# Editing a minibinder against phosphoribosylglycinamide formyltransferase

The target is a phosphoribosylglycinamide formyltransferase from Bacteroidota, an enzyme of purine biosynthesis. The site consists mainly of a β-strand and a neighbouring helix. No binding was measured: all structures and outcomes here are computed predictions.

Target sequence: MIQLAIFASGSGTNAERIMQHFQSHDAIRVALVLSNNSDAYVLQRAAKFNVPSVVFNRTALNHGDVLQTLKEHKIDFLVLAGFMWLVPADLVRAYEGRIVNIHPALLPKYGGKGMYGDHVHEAVVAAGEKQTGITIHRVNERYDEGAILFQASVEVLPEDTPAEVARKVHELEYRYYPEWIEKAVVSGLPS

Starting binder, 64 residues: MRRVHVIVAPPDPEYPDVPPVRATVPLDASIDPVPLPDGKVRVIARSREGTYEFDPNGRLIRRR

Co-folded model of the target and the binder:
Amino acid sequence: MIQLAIFASGSGTNAERIMQHFQSHDAIRVALVLSNNSDAYVLQRAAKFNVPSVVFNRTALNHGDVLQTLKEHKIDFLVLAGFMWLVPADLVRAYEGRIVNIHPALLPKYGGKGMYGDHVHEAVVAAGEKQTGITIHRVNERYDEGAILFQASVEVLPEDTPAEVARKVHELEYRYYPEWIEKAVVSGLPS
Amino acid sequence: MRRVHVIVAPPDPEYPDVPPVRATVPLDASIDPVPLPDGKVRVIARSREGTYEFDPNGRLIRRR
């Protein structure tokens, strides 16, 4: 049984779809939800699915306590889903090749510092972009530069608000992220 | 049915120069890359309206 941990900072709508997707899966389980925010709604979603959760602060993340927690829960694979902090080097090294992230834009556009959540959609609309989408990628030591696994795009209409763009992007996230997490996990299995 | 554009990266790191497959698929489709010997992939999209197969250049080669 392959054990996933989900990292999230907020509402956790992707985390919920991921937990739902794997709830009856034969080989892959969401074993832990971790958040840097004790008020994050994702913690209530984890409880609904009977998934243990952990809240951590920046000191715990940067000084190896989170890595130790992941080891204690026998976590095999890390899933970032609306997680707002950089993954520290100890986690990247320990889980090399076994960390995936989703970004609500067509990387390399709209990546980097400050480009998270609704800020991305505001920038997309402000720039007059004609399309946007999602990028699902592995995480390496270089921020936002891990291997891209999958992208999907959606049209941005001239009348679209950032909220309409967010809604369109969420549809892609909910449809594809659980599927591509599963593919990323399976692709690492011995033949 | 509503369509989306997808971009599917080949999974084999031994062939880093193989371009991704770009295809337009039904929104409800599951997406399955099928590895080929040269590091390329075919893409199978399975939808309620049918199964679509795309070659490594993103051309539809079969619909059932």

The target's strand runs from Leu149 to Val154, and its helix presents residues from Glu171 to Lys183. In the starting model, the binder's first strand paired with the target's strand, while binder residues 28 to 33 lay along the helix. Below, residues numbered above 64 always belong to the target, and all edits are in the binder.

## The paired strand and the helix face

The first trial was Val25Met, with which the binder was expected to bind less tightly. Val25, in the second strand, had only grazed the target's Tyr176, and methionine made no lasting contact. So faint a contact explains little, but valine's β-branched side chain may have supported the strand better.

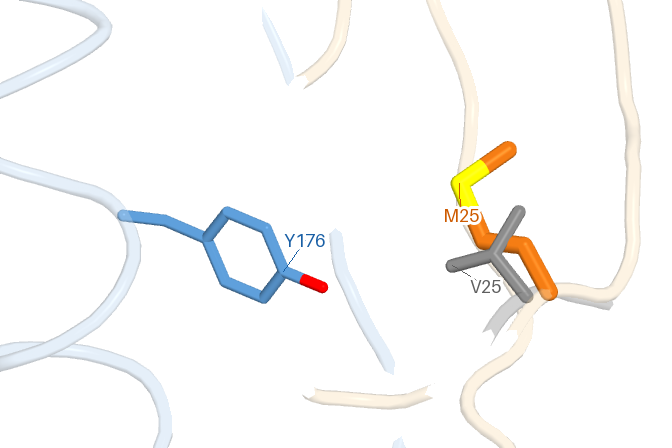
Val25Met near the target's Tyr176, with the old side chain in gray, the new one in orange and target residues in blue. Each close-up shows one of several predicted models, with close polar atoms joined by dashes; the text counts only contacts that most of the models share.

Val6Ser/Ile7Phe left a much weaker predicted binder. Val6 had rested against the target's Phe150, while Ile7 touched Gln151 and shared a backbone hydrogen bond with it. The variant could not be placed reliably. Either a polar serine on a hydrophobic patch or a bulky ring next door could have been responsible.

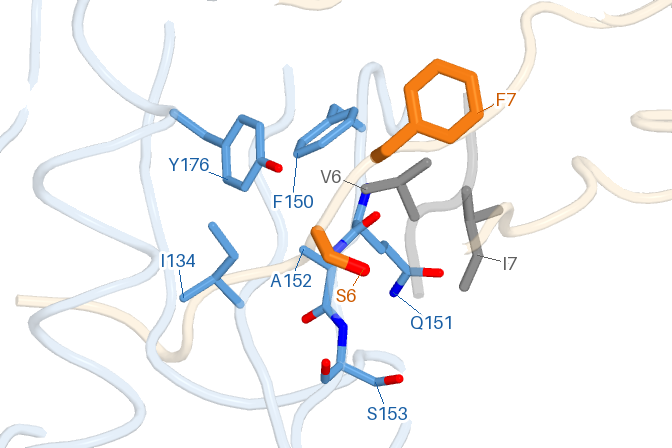
Val6Ser/Ile7Phe laid onto the earlier design's pose, near the target's Phe150, Gln151, Ala152 and Ser153.

The Ala29Gln variant was modelled as a weaker binder than the best design so far, still the starting one. Ala29 sat in a loop and hydrogen-bonded through its backbone to the target's Arg175. With glutamine the binding arrangement became uncertain, perhaps because a larger side chain disturbed that loop.

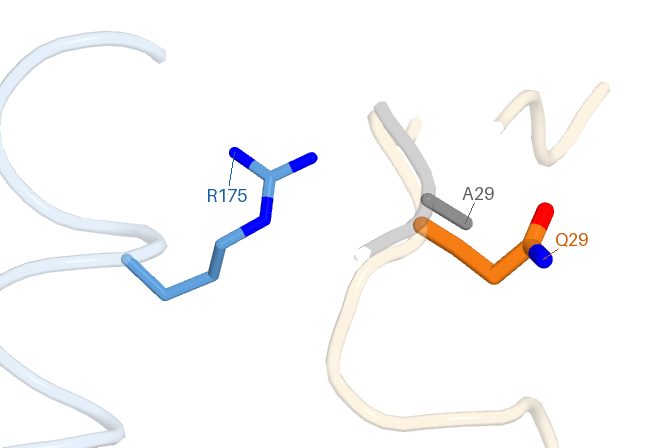
Ala29Gln beside the target's Arg175.

The Ile7Glu variant's affinity was estimated to be close to that of the best design so far, and the edit was not kept. Glutamate preserved the backbone hydrogen bond with Gln151 but gave up isoleucine's close fit against it. That suggests the strand pairing mattered more here than a hydrophobic side chain.

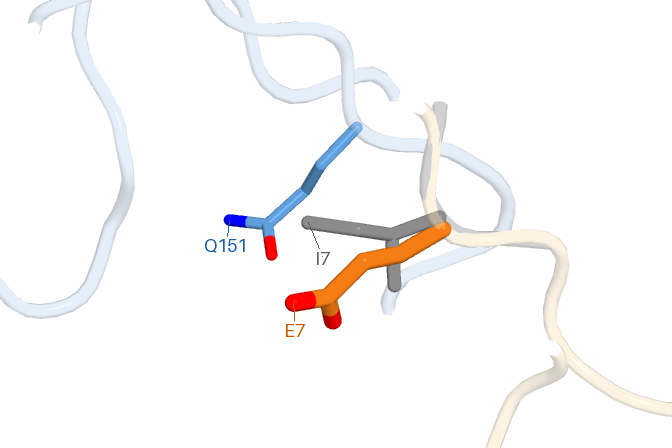
Ile7Glu beside the target's Gln151.

In the next trial, Ser30Ala/Ile31Leu lowered predicted binding. Both serine and alanine at position 30 merely brushed Arg175 and Glu179. Ile31 had nestled among the target's Phe150, Tyr176 and Trp180. Leucine retained the first two, along with backbone hydrogen bonds to Glu179 and Lys183, but lost Trp180. A poorer fit in this aromatic cluster is a plausible cause, though neither edit was tested alone.

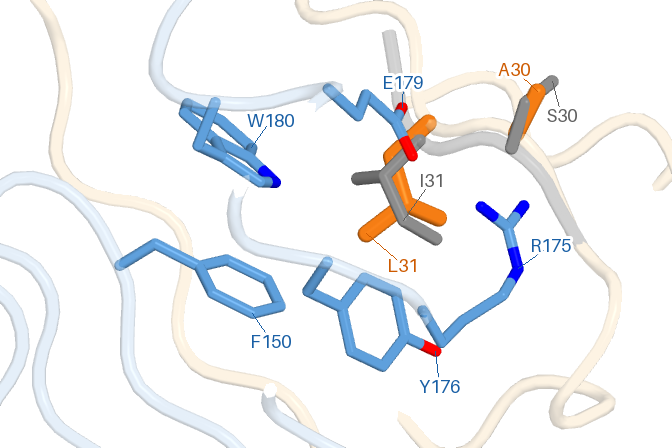
Ser30Ala/Ile31Leu against the target's Phe150, Arg175, Tyr176, Glu179 and Trp180.

Swapping in Leu27Phe/Asp28Ile produced a far weaker binder in the prediction. Leu27 had lightly touched Arg175 and Tyr176, and Asp28 had hydrogen-bonded to Arg175 through its backbone. No dependable complex emerged for the variant. Aspartate often suits tight turns that isoleucine fits poorly, but this trial could not separate the two edits.

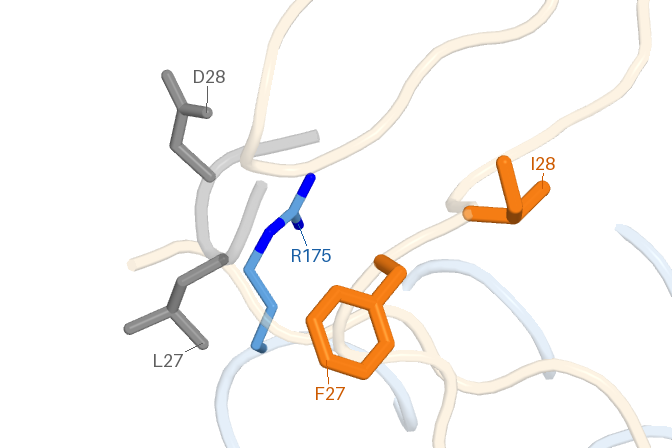
Leu27Phe/Asp28Ile laid onto the earlier design's pose, near the target's Arg175.

## Side chains along the first strand

With Val6Trp, the binder was expected to bind far less tightly. Valine had fitted against the target's Phe150, whereas the tryptophan variant had no well-defined position on the target. The large indole probably lacked room between the paired strands and the helix.

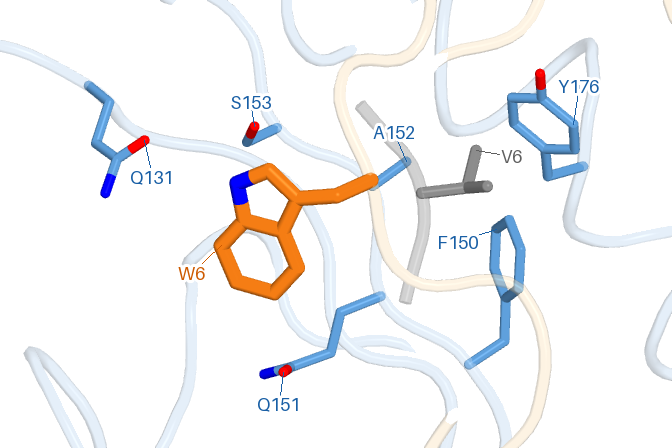
Val6Trp laid onto the earlier design's pose, among target residues including Phe150, Ala152 and Tyr176.

His5Phe left the binder weaker in the prediction. His5 had shared a backbone hydrogen bond with the target's Ser153, and the variant's placement was doubtful. Phenylalanine can make the same backbone bond, so the contacts do not explain the loss, although this spot may prefer a polar side chain.

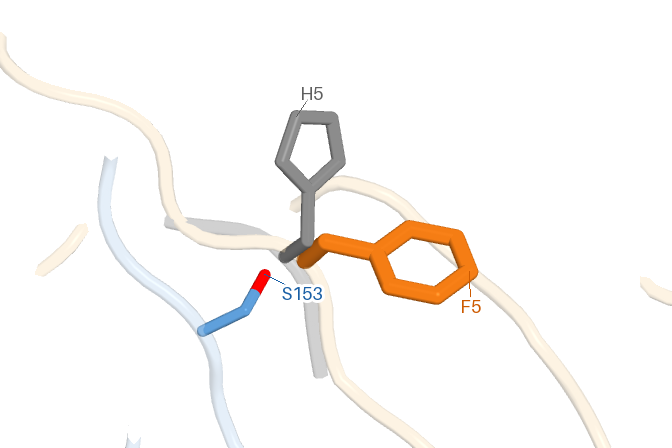
His5Phe beside the target's Ser153.

The Ile7Val variant was predicted to be a stronger binder than the best design so far, and took its place. Valine kept both the backbone bond and the close fit with Gln151, and the neighbouring Val6 gained a contact with the target's Ala152. Being one carbon smaller yet still β-branched, valine may have let the strands settle together more snugly.

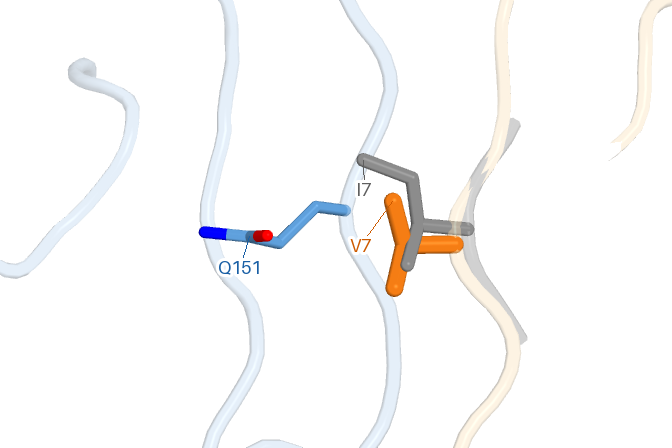
Ile7Val beside the target's Gln151.

## The helix-facing loop and the strands behind it

The Val41Gln variant's affinity was estimated to be far below that of the best design so far, which now carried Val7. Val41, in the fourth strand, had no persistent contact with the target, yet glutamine left the complex unresolved. The effect was presumably indirect, with a polar side chain unsettling the binder's own fold.

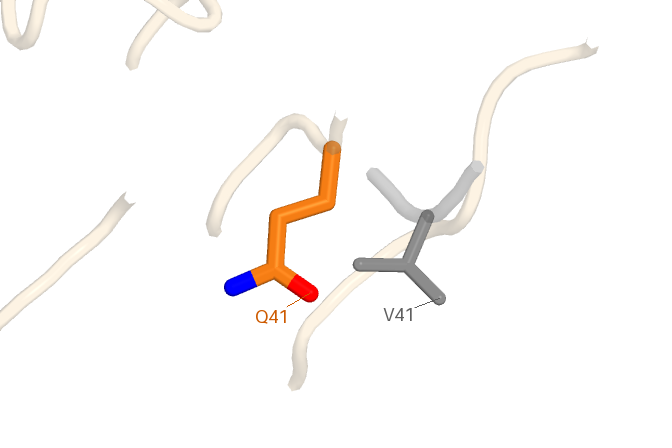
Val41Gln, with no target residue close enough to be drawn.

Ala29Asn sharply lowered predicted binding. As with glutamine, the variant could not be positioned with confidence, leaving the fate of the backbone bond to Arg175 unknown. Two amides of different lengths had now fared worse than alanine, suggesting that this loop position wanted something small or nonpolar.

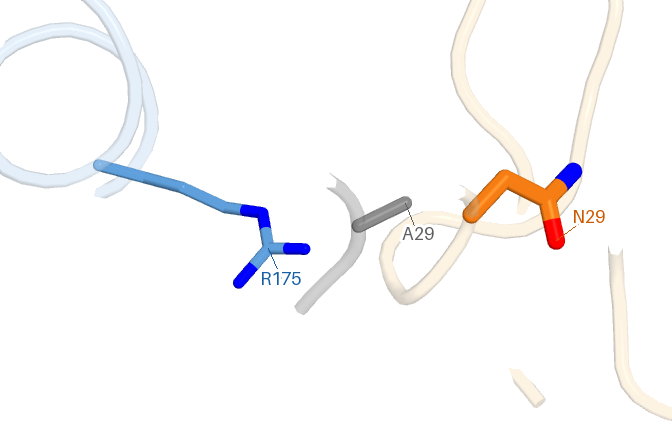
Ala29Asn beside the target's Arg175.

Swapping in His5Arg/Leu27Phe gave a much stronger predicted binder, and both edits were carried forward. Arg5 maintained the backbone pairing with Ser153. In the preceding best design, Leu27 had touched Glu171 and hydrogen-bonded through its backbone to Tyr176. Phe27 lay against both Glu171 and Arg175, with its backbone now bonding to Arg175, while the binder's Val4 lost contact with the target's Leu172.

An aromatic ring can cover the long side chains of glutamate and arginine well, and Arg5 kept its position polar, but neither edit can be credited alone. The result also cast suspicion on Asp28Ile in the earlier pairing with Leu27Phe, though the surrounding sequence differed.

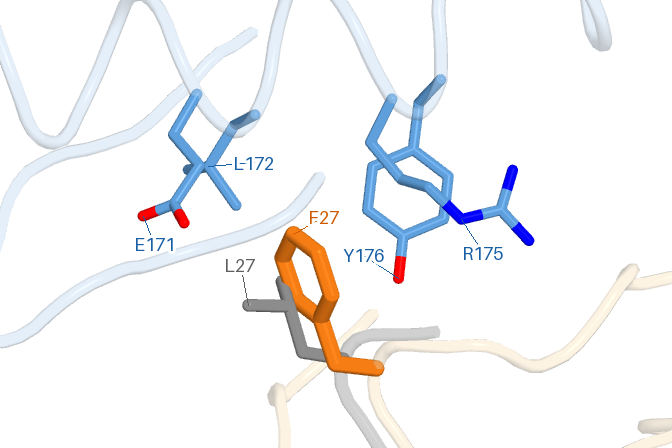
Leu27Phe near the target's Glu171, Leu172, Arg175 and Tyr176.

With Lys40Arg, the binder was expected to bind about as tightly, and the edit was set aside. Neither residue engaged the target from this fourth-strand position, and the positive charge was conserved. The binder's Arg5 picked up a hydrogen bond to the target's Gln131, without a clear predicted benefit.

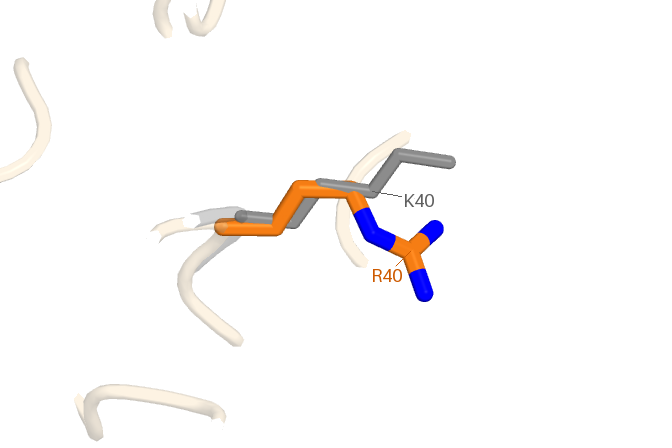
Lys40Arg, with no target residue close enough to be drawn.

## The rim of the interface and the binder's outer surface

Asp32Pro left a far weaker predicted binder. Asp32 had formed a salt bridge with the target's Lys183, and the proline variant found no convincing place on the target. Proline removes the charge and restricts the backbone, so it may have both broken that bridge and distorted the strand carrying Ile31.

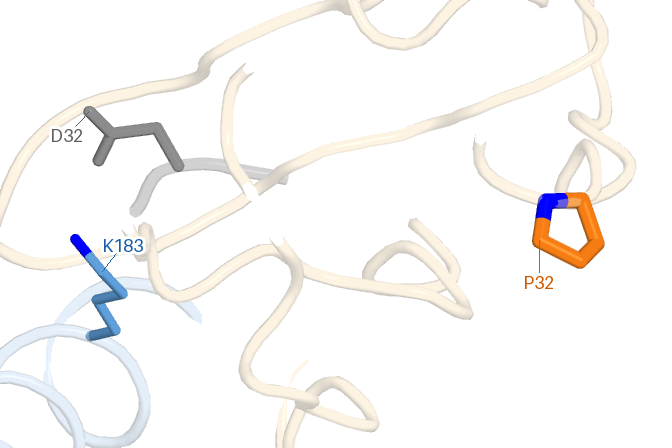
Asp32Pro laid onto the earlier design's pose, near the target's Lys183.

The Pro11Gln variant was modelled as a stronger binder than the best design so far, and replaced it. Pro11, in the loop after the first strand, had made no sustained target contact. Glutamine hydrogen-bonded to the target's Arg138 and to the backbone of Ile148, and leaned against Leu149. Its reach and its amide, which can both donate and accept hydrogen bonds, probably let it extend the interface.

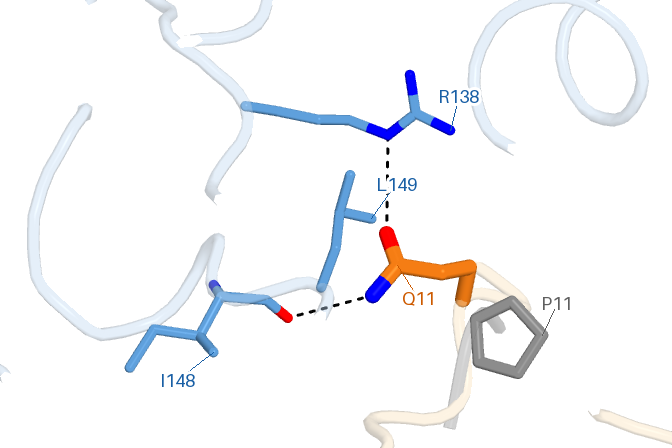
Pro11Gln with the target's Arg138, Ile148 and Leu149.

The Arg63His variant's affinity was estimated to be similar to that of the best design so far, and the edit was not adopted. Neither side chain reached the target from the sixth strand. Ile31 regained a contact with Tyr176, with no evident effect on predicted binding.

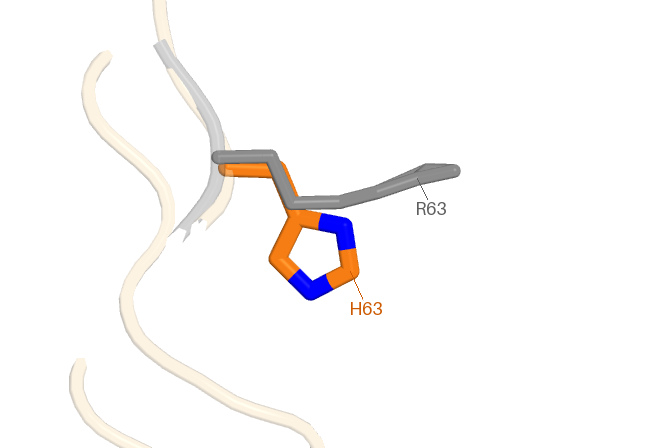
Arg63His, with no target residue close enough to be drawn.

Arg62Ala kept predicted binding steady and was likewise left out. Both arginine and alanine stayed clear of the target, so the long, charged side chain seemed to contribute little to the interface.

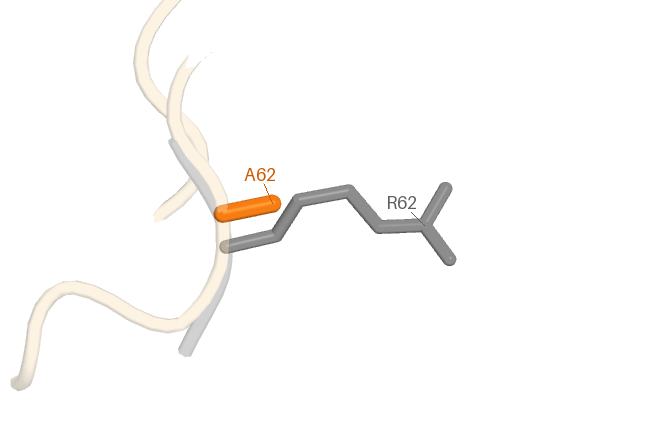
Arg62Ala, with no target residue close enough to be drawn.

## What this target wants from a binder

The best design overall combined His5Arg, Ile7Val, Pro11Gln and Leu27Phe. It was predicted to bind far more strongly than the starting design, with a confidently modelled interface.

Final sequence: MRRVRVVVAPQDPEYPDVPPVRATVPFDASIDPVPLPDGKVRVIARSREGTYEFDPNGRLIRRR

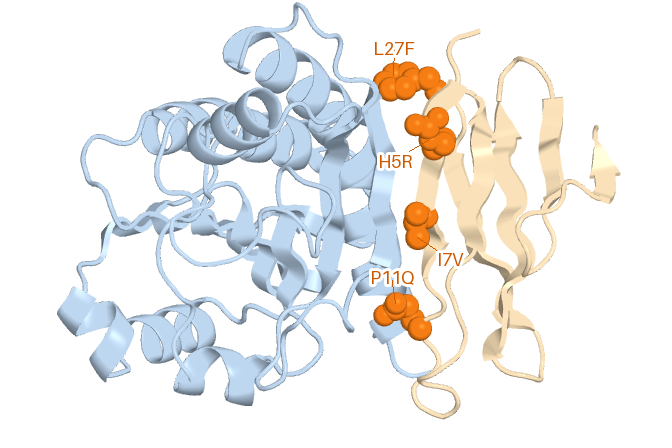
The whole final complex, with the target in pale blue, the binder in pale orange and side chains that differ from the start as orange spheres.

The predictions favor a binder strand whose positions 5, 7 and 9 pair through the backbone with the target's Ser153, Gln151 and Leu149. Between them, compact hydrophobic side chains at 6 and 8 meet Phe150, Ala152 and Trp180. Valine did best of the residues tried at 7, and glutamine at 11 supplied a polar reach to Arg138 and Ile148. Arginine at 5 and phenylalanine at 27 were favored as a pair.

Along the helix, the models favor a loop at 27 to 29 that offers its backbone to Arg175, with alanine at 29. Isoleucine at 31 and proline at 33 cover Trp180, while Asp32 and Arg2 form salt bridges with Lys183 and Glu171 at either end of the site.

The predictions argue against a bulky ring at 6, phenylalanine at 5, amides at 29 and proline at 32. They also favor keeping the valines at 25 and 41, which may support the fold despite having little or no contact with the target. Positions 40, 62 and 63 tolerated the changes tried but offered no predicted gain.